Side-chain changes in a minibinder against a molybdopterin synthase sulfur carrier subunit

The site posed a mixed chemical problem: a binder had to cover aromatic and aliphatic side chains on a sheet, meet the exposed backbone of a loop, and accommodate charged groups at the rim. The target was the molybdopterin synthase sulfur carrier subunit of a Chloroflexota bacterium, and the binder was a helical protein of 66 residues. All structures and binding outcomes described here were predicted by computer, not measured.

Target sequence: MSVSIYIPSPFRTITGSKDYISAVGNTVEDILDSIEEQYPGFSHLVFDEQHKLPGHINIYLNNQEIHEIEGLQTKVRSGDQLAIIPALAGGTM

Starting binder: MKERVKRIVKKVVDRVEKEKGEEASDEIIDMVMKRANRVADSLSDEELYNSSKTQLLNLLDWKKNR

Predicted complex (target, then binder):
Amino acid sequence: MSVSIYIPSPFRTITGSKDYISAVGNTVEDILDSIEEQYPGFSHLVFDEQHKLPGHINIYLNNQEIHEIEGLQTKVRSGDQLAIIPALAGGTM
Amino acid sequence: MKERVKRIVKKVVDRVEKEKGEEASDEIIDMVMKRANRVADSLSDEELYNSSKTQLLNLLDWKKNR
Repeated sequence: MSVSIYIPSPFRTITGSKDYISAVGNTVEDILDSIEEQYPGFSHLVFDEQHKLPGHINIYLNNQEIHEIEGLQTKVRSGDQLAIIPALAGGTM
Repeated sequence: MKERVKRIVKKVVDRVEKEKGEEASDEIIDMVMKRANRVADSLSDEELYNSSKTQLLNLLDWKKNR
């Protein structure tokens, strides 16, 4: 499954200033792991030490937060859009 | 708890709309409300305000690039 992923401004240093990237995978977790393979260091921005999403990172699949579906195990289809939306206080990492 | 969230999110939306000169869609406001309700028990009022403001700004940036 090939999806488009919106990369928020604070994360763009890792993705080479791109605001959208493409990745393949069957679930949201597969997509995020695929991004790490393309951009080393990405996983430290989006996963905690237990390989879970921290409470300040929200991921949307076609405008629906994955927490409302199956979280990281949420399945994706070709043409889907993911958006990574941080909610850290203070507006910076 | 839900009235606390509603008041704080309304303040966030009003502030950001004034600062950006644009209105947040109902869809974006709903996204902010849903997260705020989920995390409100673990955050102070200041933390909830600031994280909701950060989320709203990032959501607005995302929707401008679609």

Each mutant was built on, and compared with, the best design up to that point, called the template.

The first mutant combined D61L and R66Y. Binder Asp61 had grazed target Tyr6, and Arg66 had grazed target Tyr20, Asn63 and Gln81. Taken together, the changes appeared to strongly disfavor predicted binding. No reliable complex emerged, and such marginal contacts did not explain the loss.

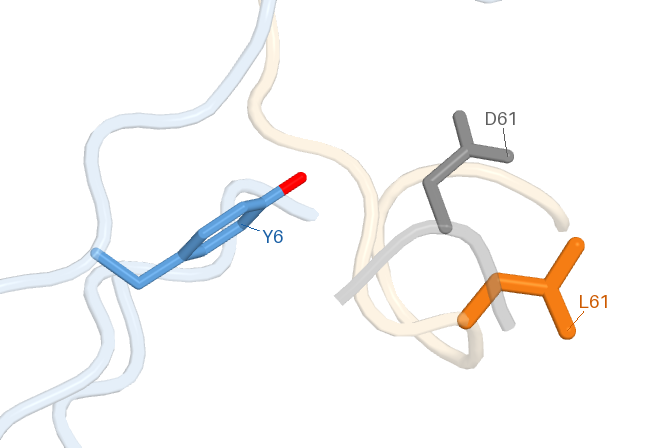
D61L near target Tyr6, overlaid on the template's pose, with the old side chain gray, the new one orange and target residues blue. The close-ups each come from a single predicted structure, whose polar contacts are dashed; some don't hold up in repeat predictions, and the text doesn't count them.

The next mutant carried E27H, M31Y, R38N and W62Q. Binder Glu27 had hydrogen-bonded to target Asn63, Met31 had packed on target Tyr60 and Asn63, and Arg38 had paired with target Glu65 and touched His67. Binder Trp62 had covered target Tyr6, Tyr60, Asn63, Ala83 and Ile85. Predicted binding strength shrank sharply, leaving no dependable pose. Losing both the large ring and the salt bridge was a plausible cause, although no change was isolated.

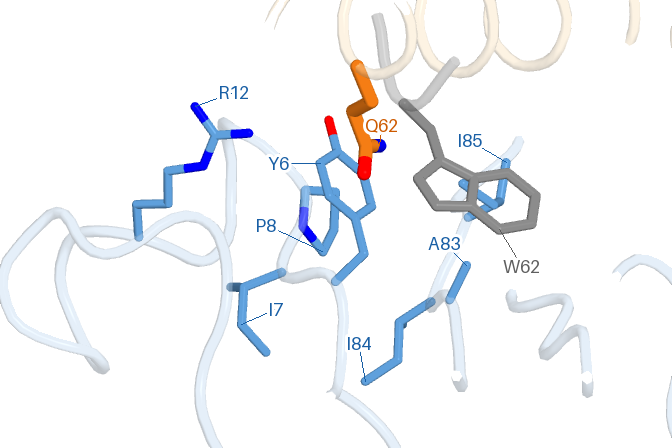
W62Q overlaid on the template's pose, with target Tyr6, Ala83, Ile85 and nearby residues.

N65R replaced a binder asparagine that only brushed target Tyr6, Arg12, Asp19 and Tyr20. Adding it was expected to make binding little different. The arginine packed on Tyr6 and formed a salt bridge with Asp19, but also lay against Arg12, so attraction and repulsion may have cancelled.

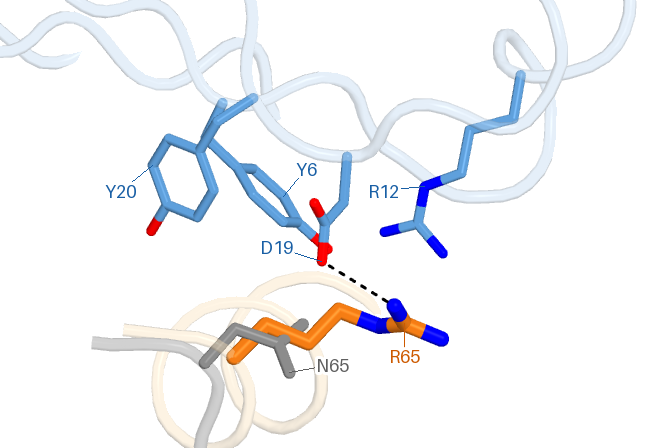
N65R with target Tyr6, Arg12, Asp19 and Tyr20.

E27K and R38E reversed the charges of the binder residues that engaged target Asn63 and Glu65, respectively. The pair seemed to hurt modelled binding. Lys27 touched Asn63 without hydrogen bonding, Glu38 sat near target Glu65 and Glu68, and binder Leu59 lost target Tyr60. Repulsion from this acidic patch probably contributed.

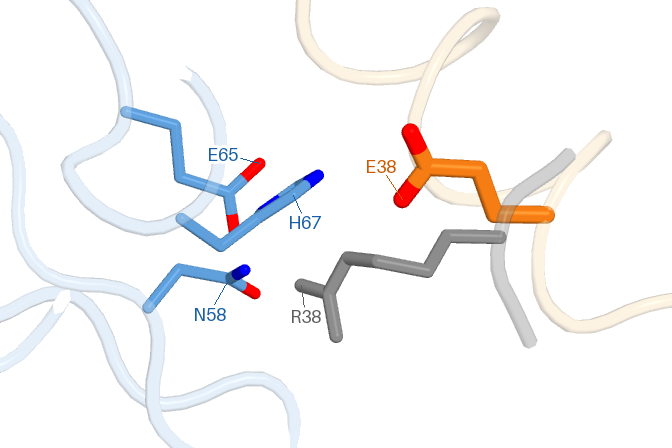
R38E with target Asn58, Glu65 and His67.

K63F replaced a binder lysine that hydrogen-bonded to target Asn63. As far as predicted binding went, it was neutral. The phenylalanine found no stable partner, while binder Asn65 gained a backbone hydrogen bond with target Tyr20. The lysine's bond was apparently dispensable, and the template kept its sequence.

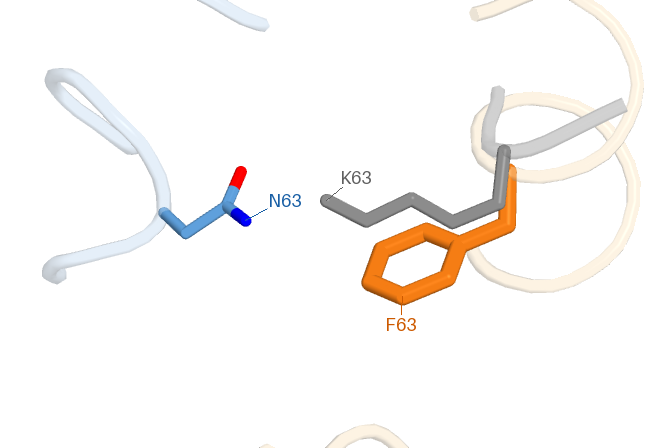
K63F with target Asn63.

E27D, R38Q, S51A and K63I were introduced together. Binder Glu27 and Lys63 had bonded to target Asn63, Arg38 had paired with target Glu65, and Ser51 had rested on target Ala87. The variant behaved in the model as a severely compromised binder, with no trustworthy placement. Removing the charge at 38 may have mattered, but Glu27 had again changed alongside it.

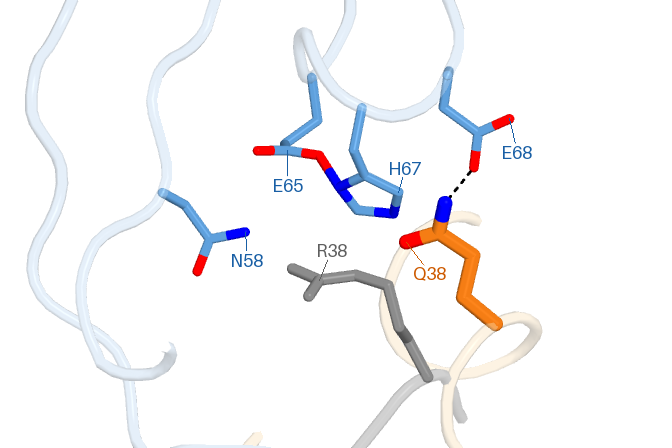
R38Q with target Asn58, Glu65, His67 and Glu68.

Another mutant combined E27S, S51V, N58V and W62L. Binder Glu27 and Ser51 had met target Asn63 and Ala87, Asn58 had bonded to the backbone of target Pro86, and Trp62 had covered the sheet. Together these appeared to strongly disfavor computed binding, and the pose became uncertain. Valine cannot form the side-chain hydrogen bond and leucine covers less than tryptophan, though the responsibility could not be divided.

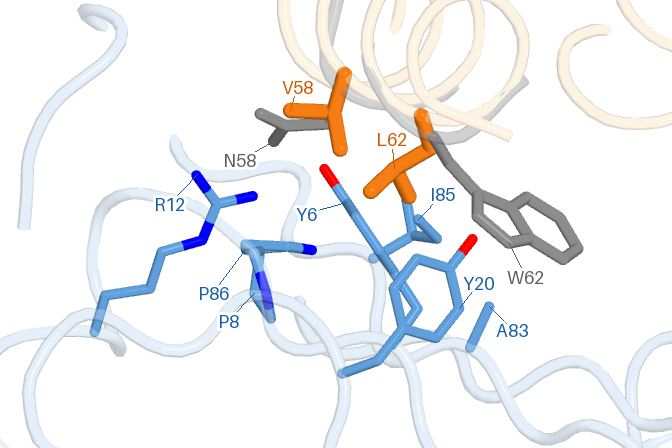
W62L and N58V overlaid on the template's pose, with target Tyr6, Ala83, Ile85, Pro86 and nearby residues.

R66Q altered the binder's terminal residue, which had lightly touched target Tyr20, Asn63 and Gln81. For this variant, predicted binding strength grew, and it became the template. The glutamine still only grazed Tyr20 and Gln81, so the contacts offered no clear explanation.

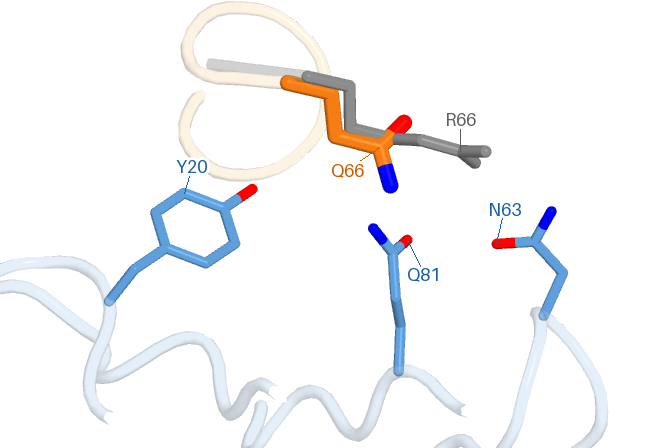
R66Q with target Tyr20, Asn63 and Gln81.

T54S and W62Y came next. Binder Thr54 had packed on target Ala87 and Leu88, while Trp62 had covered target Tyr6, Tyr60, Asn63, Ala83 and Ile85 and made a backbone hydrogen bond with Tyr6. Adding the pair was expected to make binding tighter, and both were carried forward. Ser54 kept the packing and bonded to the Leu88 backbone, as threonine had in the starting design. Tyr62 retained Tyr6, Ala83 and Ile85, while binder Leu59 lost target Tyr60. A smaller ring apparently sufficed, but either change could have supplied the gain.

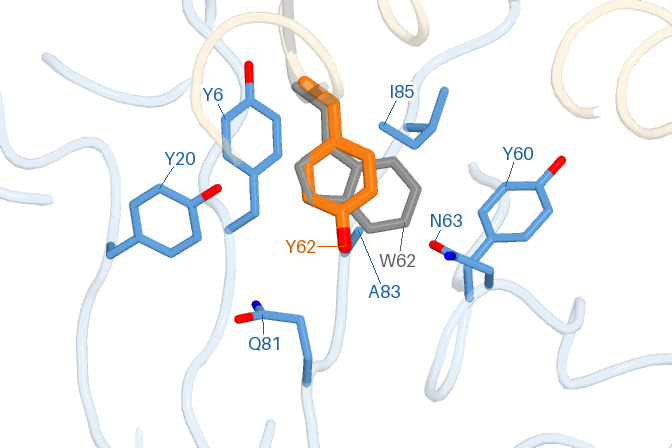
W62Y with target Tyr6, Tyr60, Asn63, Ala83, Ile85 and nearby residues.

Y62P replaced the binder ring lying on target Tyr6, Ala83 and Ile85. The change seemed to hurt predicted binding badly, and no credible complex remained. Proline probably both uncovered this hydrophobic patch and disturbed the helix, since it lacks a backbone amide hydrogen.

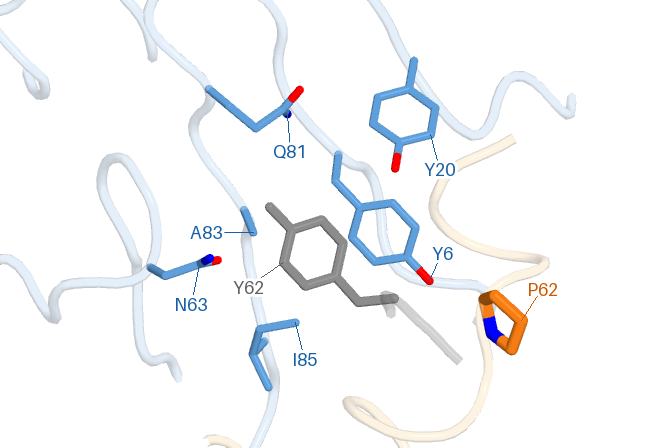
Y62P overlaid on the template's pose, with target Tyr6, Ala83, Ile85 and nearby residues.

N50F and Y62I replaced binder Asn50, which packed on target Ala89, and that same tyrosine. For computed binding, the pair was highly detrimental, giving no secure pose. Every mutant without an aromatic residue at 62 had fared this way, suggesting that hydrophobicity alone was insufficient, although Phe50 may have contributed here.

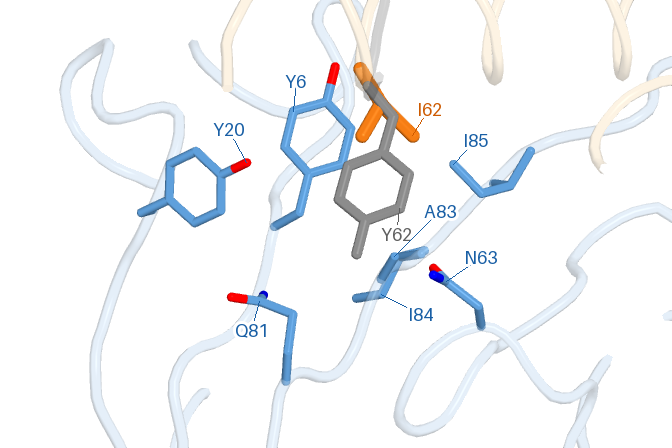
Y62I overlaid on the template's pose, with target Tyr6, Ala83, Ile85 and nearby residues.

M1S, N37L, Q55H and K63R were made together. Binder Met1 and Asn37 had no lasting target contacts, Gln55 bonded to target Tyr60 and packed on Ala87, and Lys63 bonded to target Asn63. The variant behaved in the model as an improved binder and became the template. His55 preserved the glutamine's interactions, Ser1, Leu37 and Arg63 made no persistent contact, and binder Met31 lost target Asn63. A more rigid partner for Tyr60, or a helix stabilized by leucine, might have helped, but neither was tested separately.

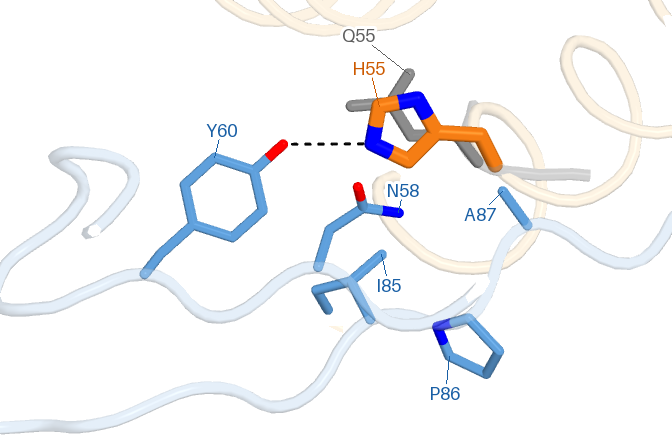
Q55H with target Asn58, Tyr60, Ile85, Pro86 and Ala87.

S44T altered a binder loop residue with no regular target contact. Taken on its own, it appeared to disfavor predicted binding. Thr44 also stayed clear, but binder Asn50 lost its packing on target Ala89, and Ser51 traded packing on target Ala87 for a bond to the Leu88 backbone. The branched side chain may have shifted the start of the following helix.

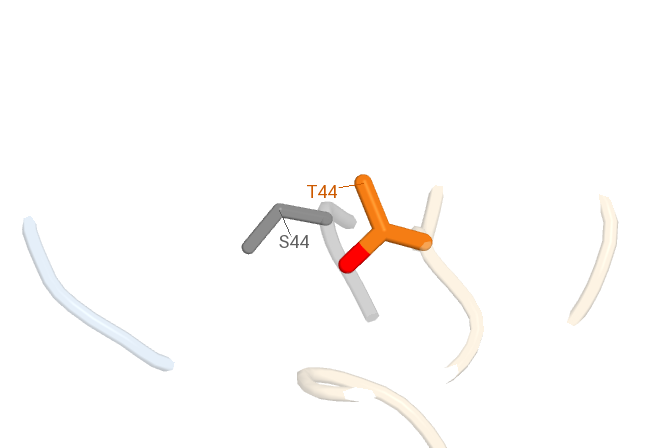
S44T, with no target residue close enough to be drawn.

E46H, Y49L, N58L and D61E formed the next mutant. Binder Glu46, Tyr49 and Asp61 had skimmed target Met93, Thr92 and Tyr6, respectively, and Asn58 had bonded to the target Pro86 backbone. Predicted binding strength persisted, and the template stood. His46 and Leu49 had no stable partners, Leu58 packed on target Pro10 and Pro86, and binder Met31 regained target Asn63. Glu61 bonded to target Ser9 and paired with Arg12. These gains may have offset the lost backbone bond.

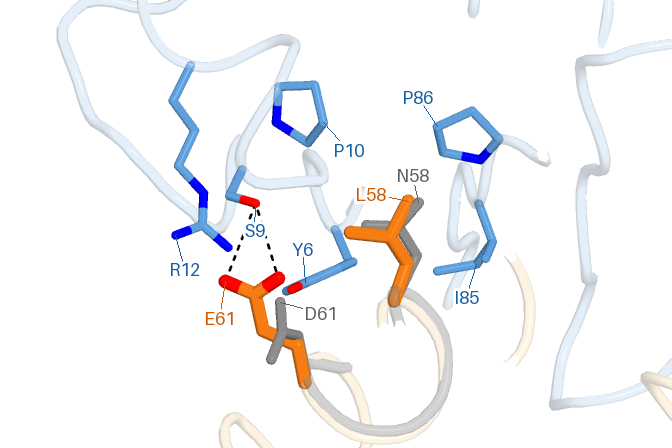
N58L and D61E with target Tyr6, Ser9, Pro10, Arg12, Ile85 and Pro86.

D61E alone then lengthened the binder aspartate that skimmed target Tyr6. Adding it was expected to leave binding much the same, and it was not retained. Glu61 again reached target Ser9 and Arg12. Such polar pairs may barely repay the cost of shedding water and immobilizing a flexible side chain.

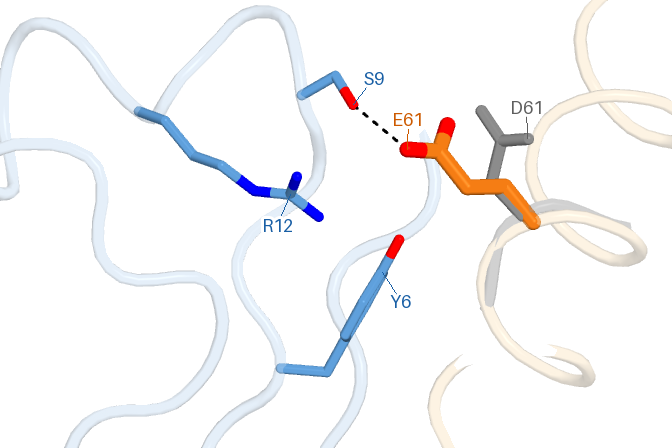
D61E with target Tyr6, Ser9 and Arg12.

N65V replaced a binder asparagine that now packed on target Tyr6 and made a backbone hydrogen bond with Tyr20. The change seemed to hurt modelled binding. Valine touched both tyrosines, but the bond disappeared. Farther away, binder Glu47 gained target Gly90 and Gly91, while Asn50 and Ser51 rearranged as in S44T. Unlike the tolerated arginine, valine is poorly suited to helices and may have unsettled this one.

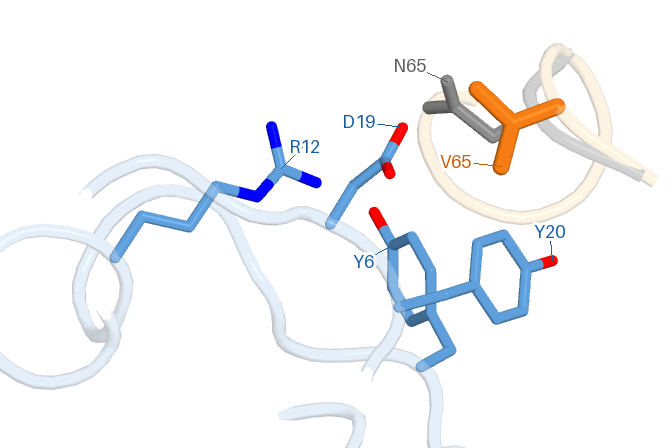
N65V with target Tyr6, Arg12, Asp19 and Tyr20.

N50Y replaced a binder asparagine that bonded to the target Ala89 backbone and packed on Ala89 and Gly91. As far as predicted binding went, it was detrimental. The tyrosine only brushed target Leu88, Ala89 and Thr92, suggesting that a bulky ring could not reproduce the amide's close fit.

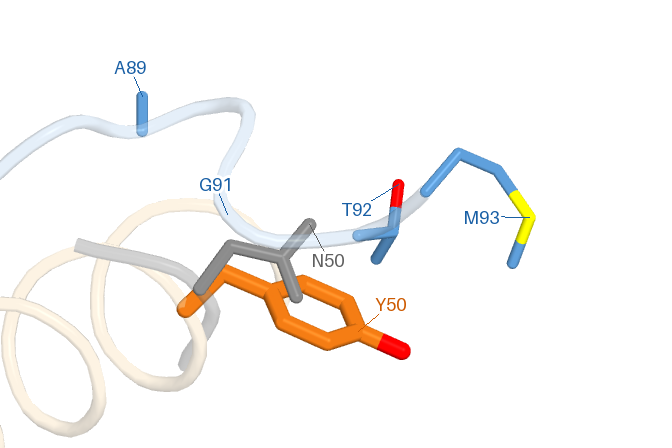
N50Y with target Ala89, Gly91, Thr92 and Met93.

The best design overall carried M1S, N37L, T54S, Q55H, W62Y, K63R and R66Q. It had a confidently modelled interface and was predicted to bind far better than the starting design.

Final binder: SKERVKRIVKKVVDRVEKEKGEEASDEIIDMVMKRALRVADSLSDEELYNSSKSHLLNLLDYRKNQ

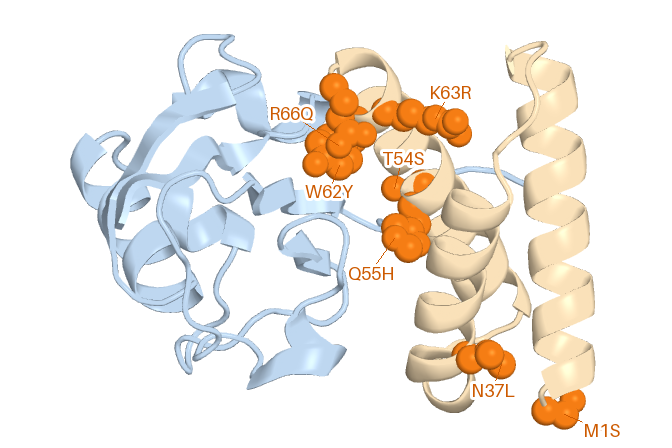
The final complex, with the target pale blue, the binder pale orange and side chains differing from the start as orange spheres.

The predictions favored an aromatic residue at binder position 62, over target Tyr6, Ala83 and Ile85, with Leu59 alongside on Ile85. Along the target's C-terminal stretch they favored compact polar side chains: binder Asn50, Ser54 and Asn58 bonded to the backbone of target Ala89, Leu88 and Pro86, although leucine was tolerated at 58 in combination. Binder Met31 and His55 supplied packing and a hydrogen bond to target Tyr60. Positive charges at binder positions 34 and 38 suited target Glu68 and Glu65, though Arg38 was never changed alone. Glutamine was preferred to arginine at binder position 66, and added salt bridges at 61 or 65 brought no predicted gain. The binder features to avoid were proline and probably other nonaromatic residues at 62, bulky rings at 50, threonine at 44, valine at 65 and, less certainly, loss of the positive charge at 38.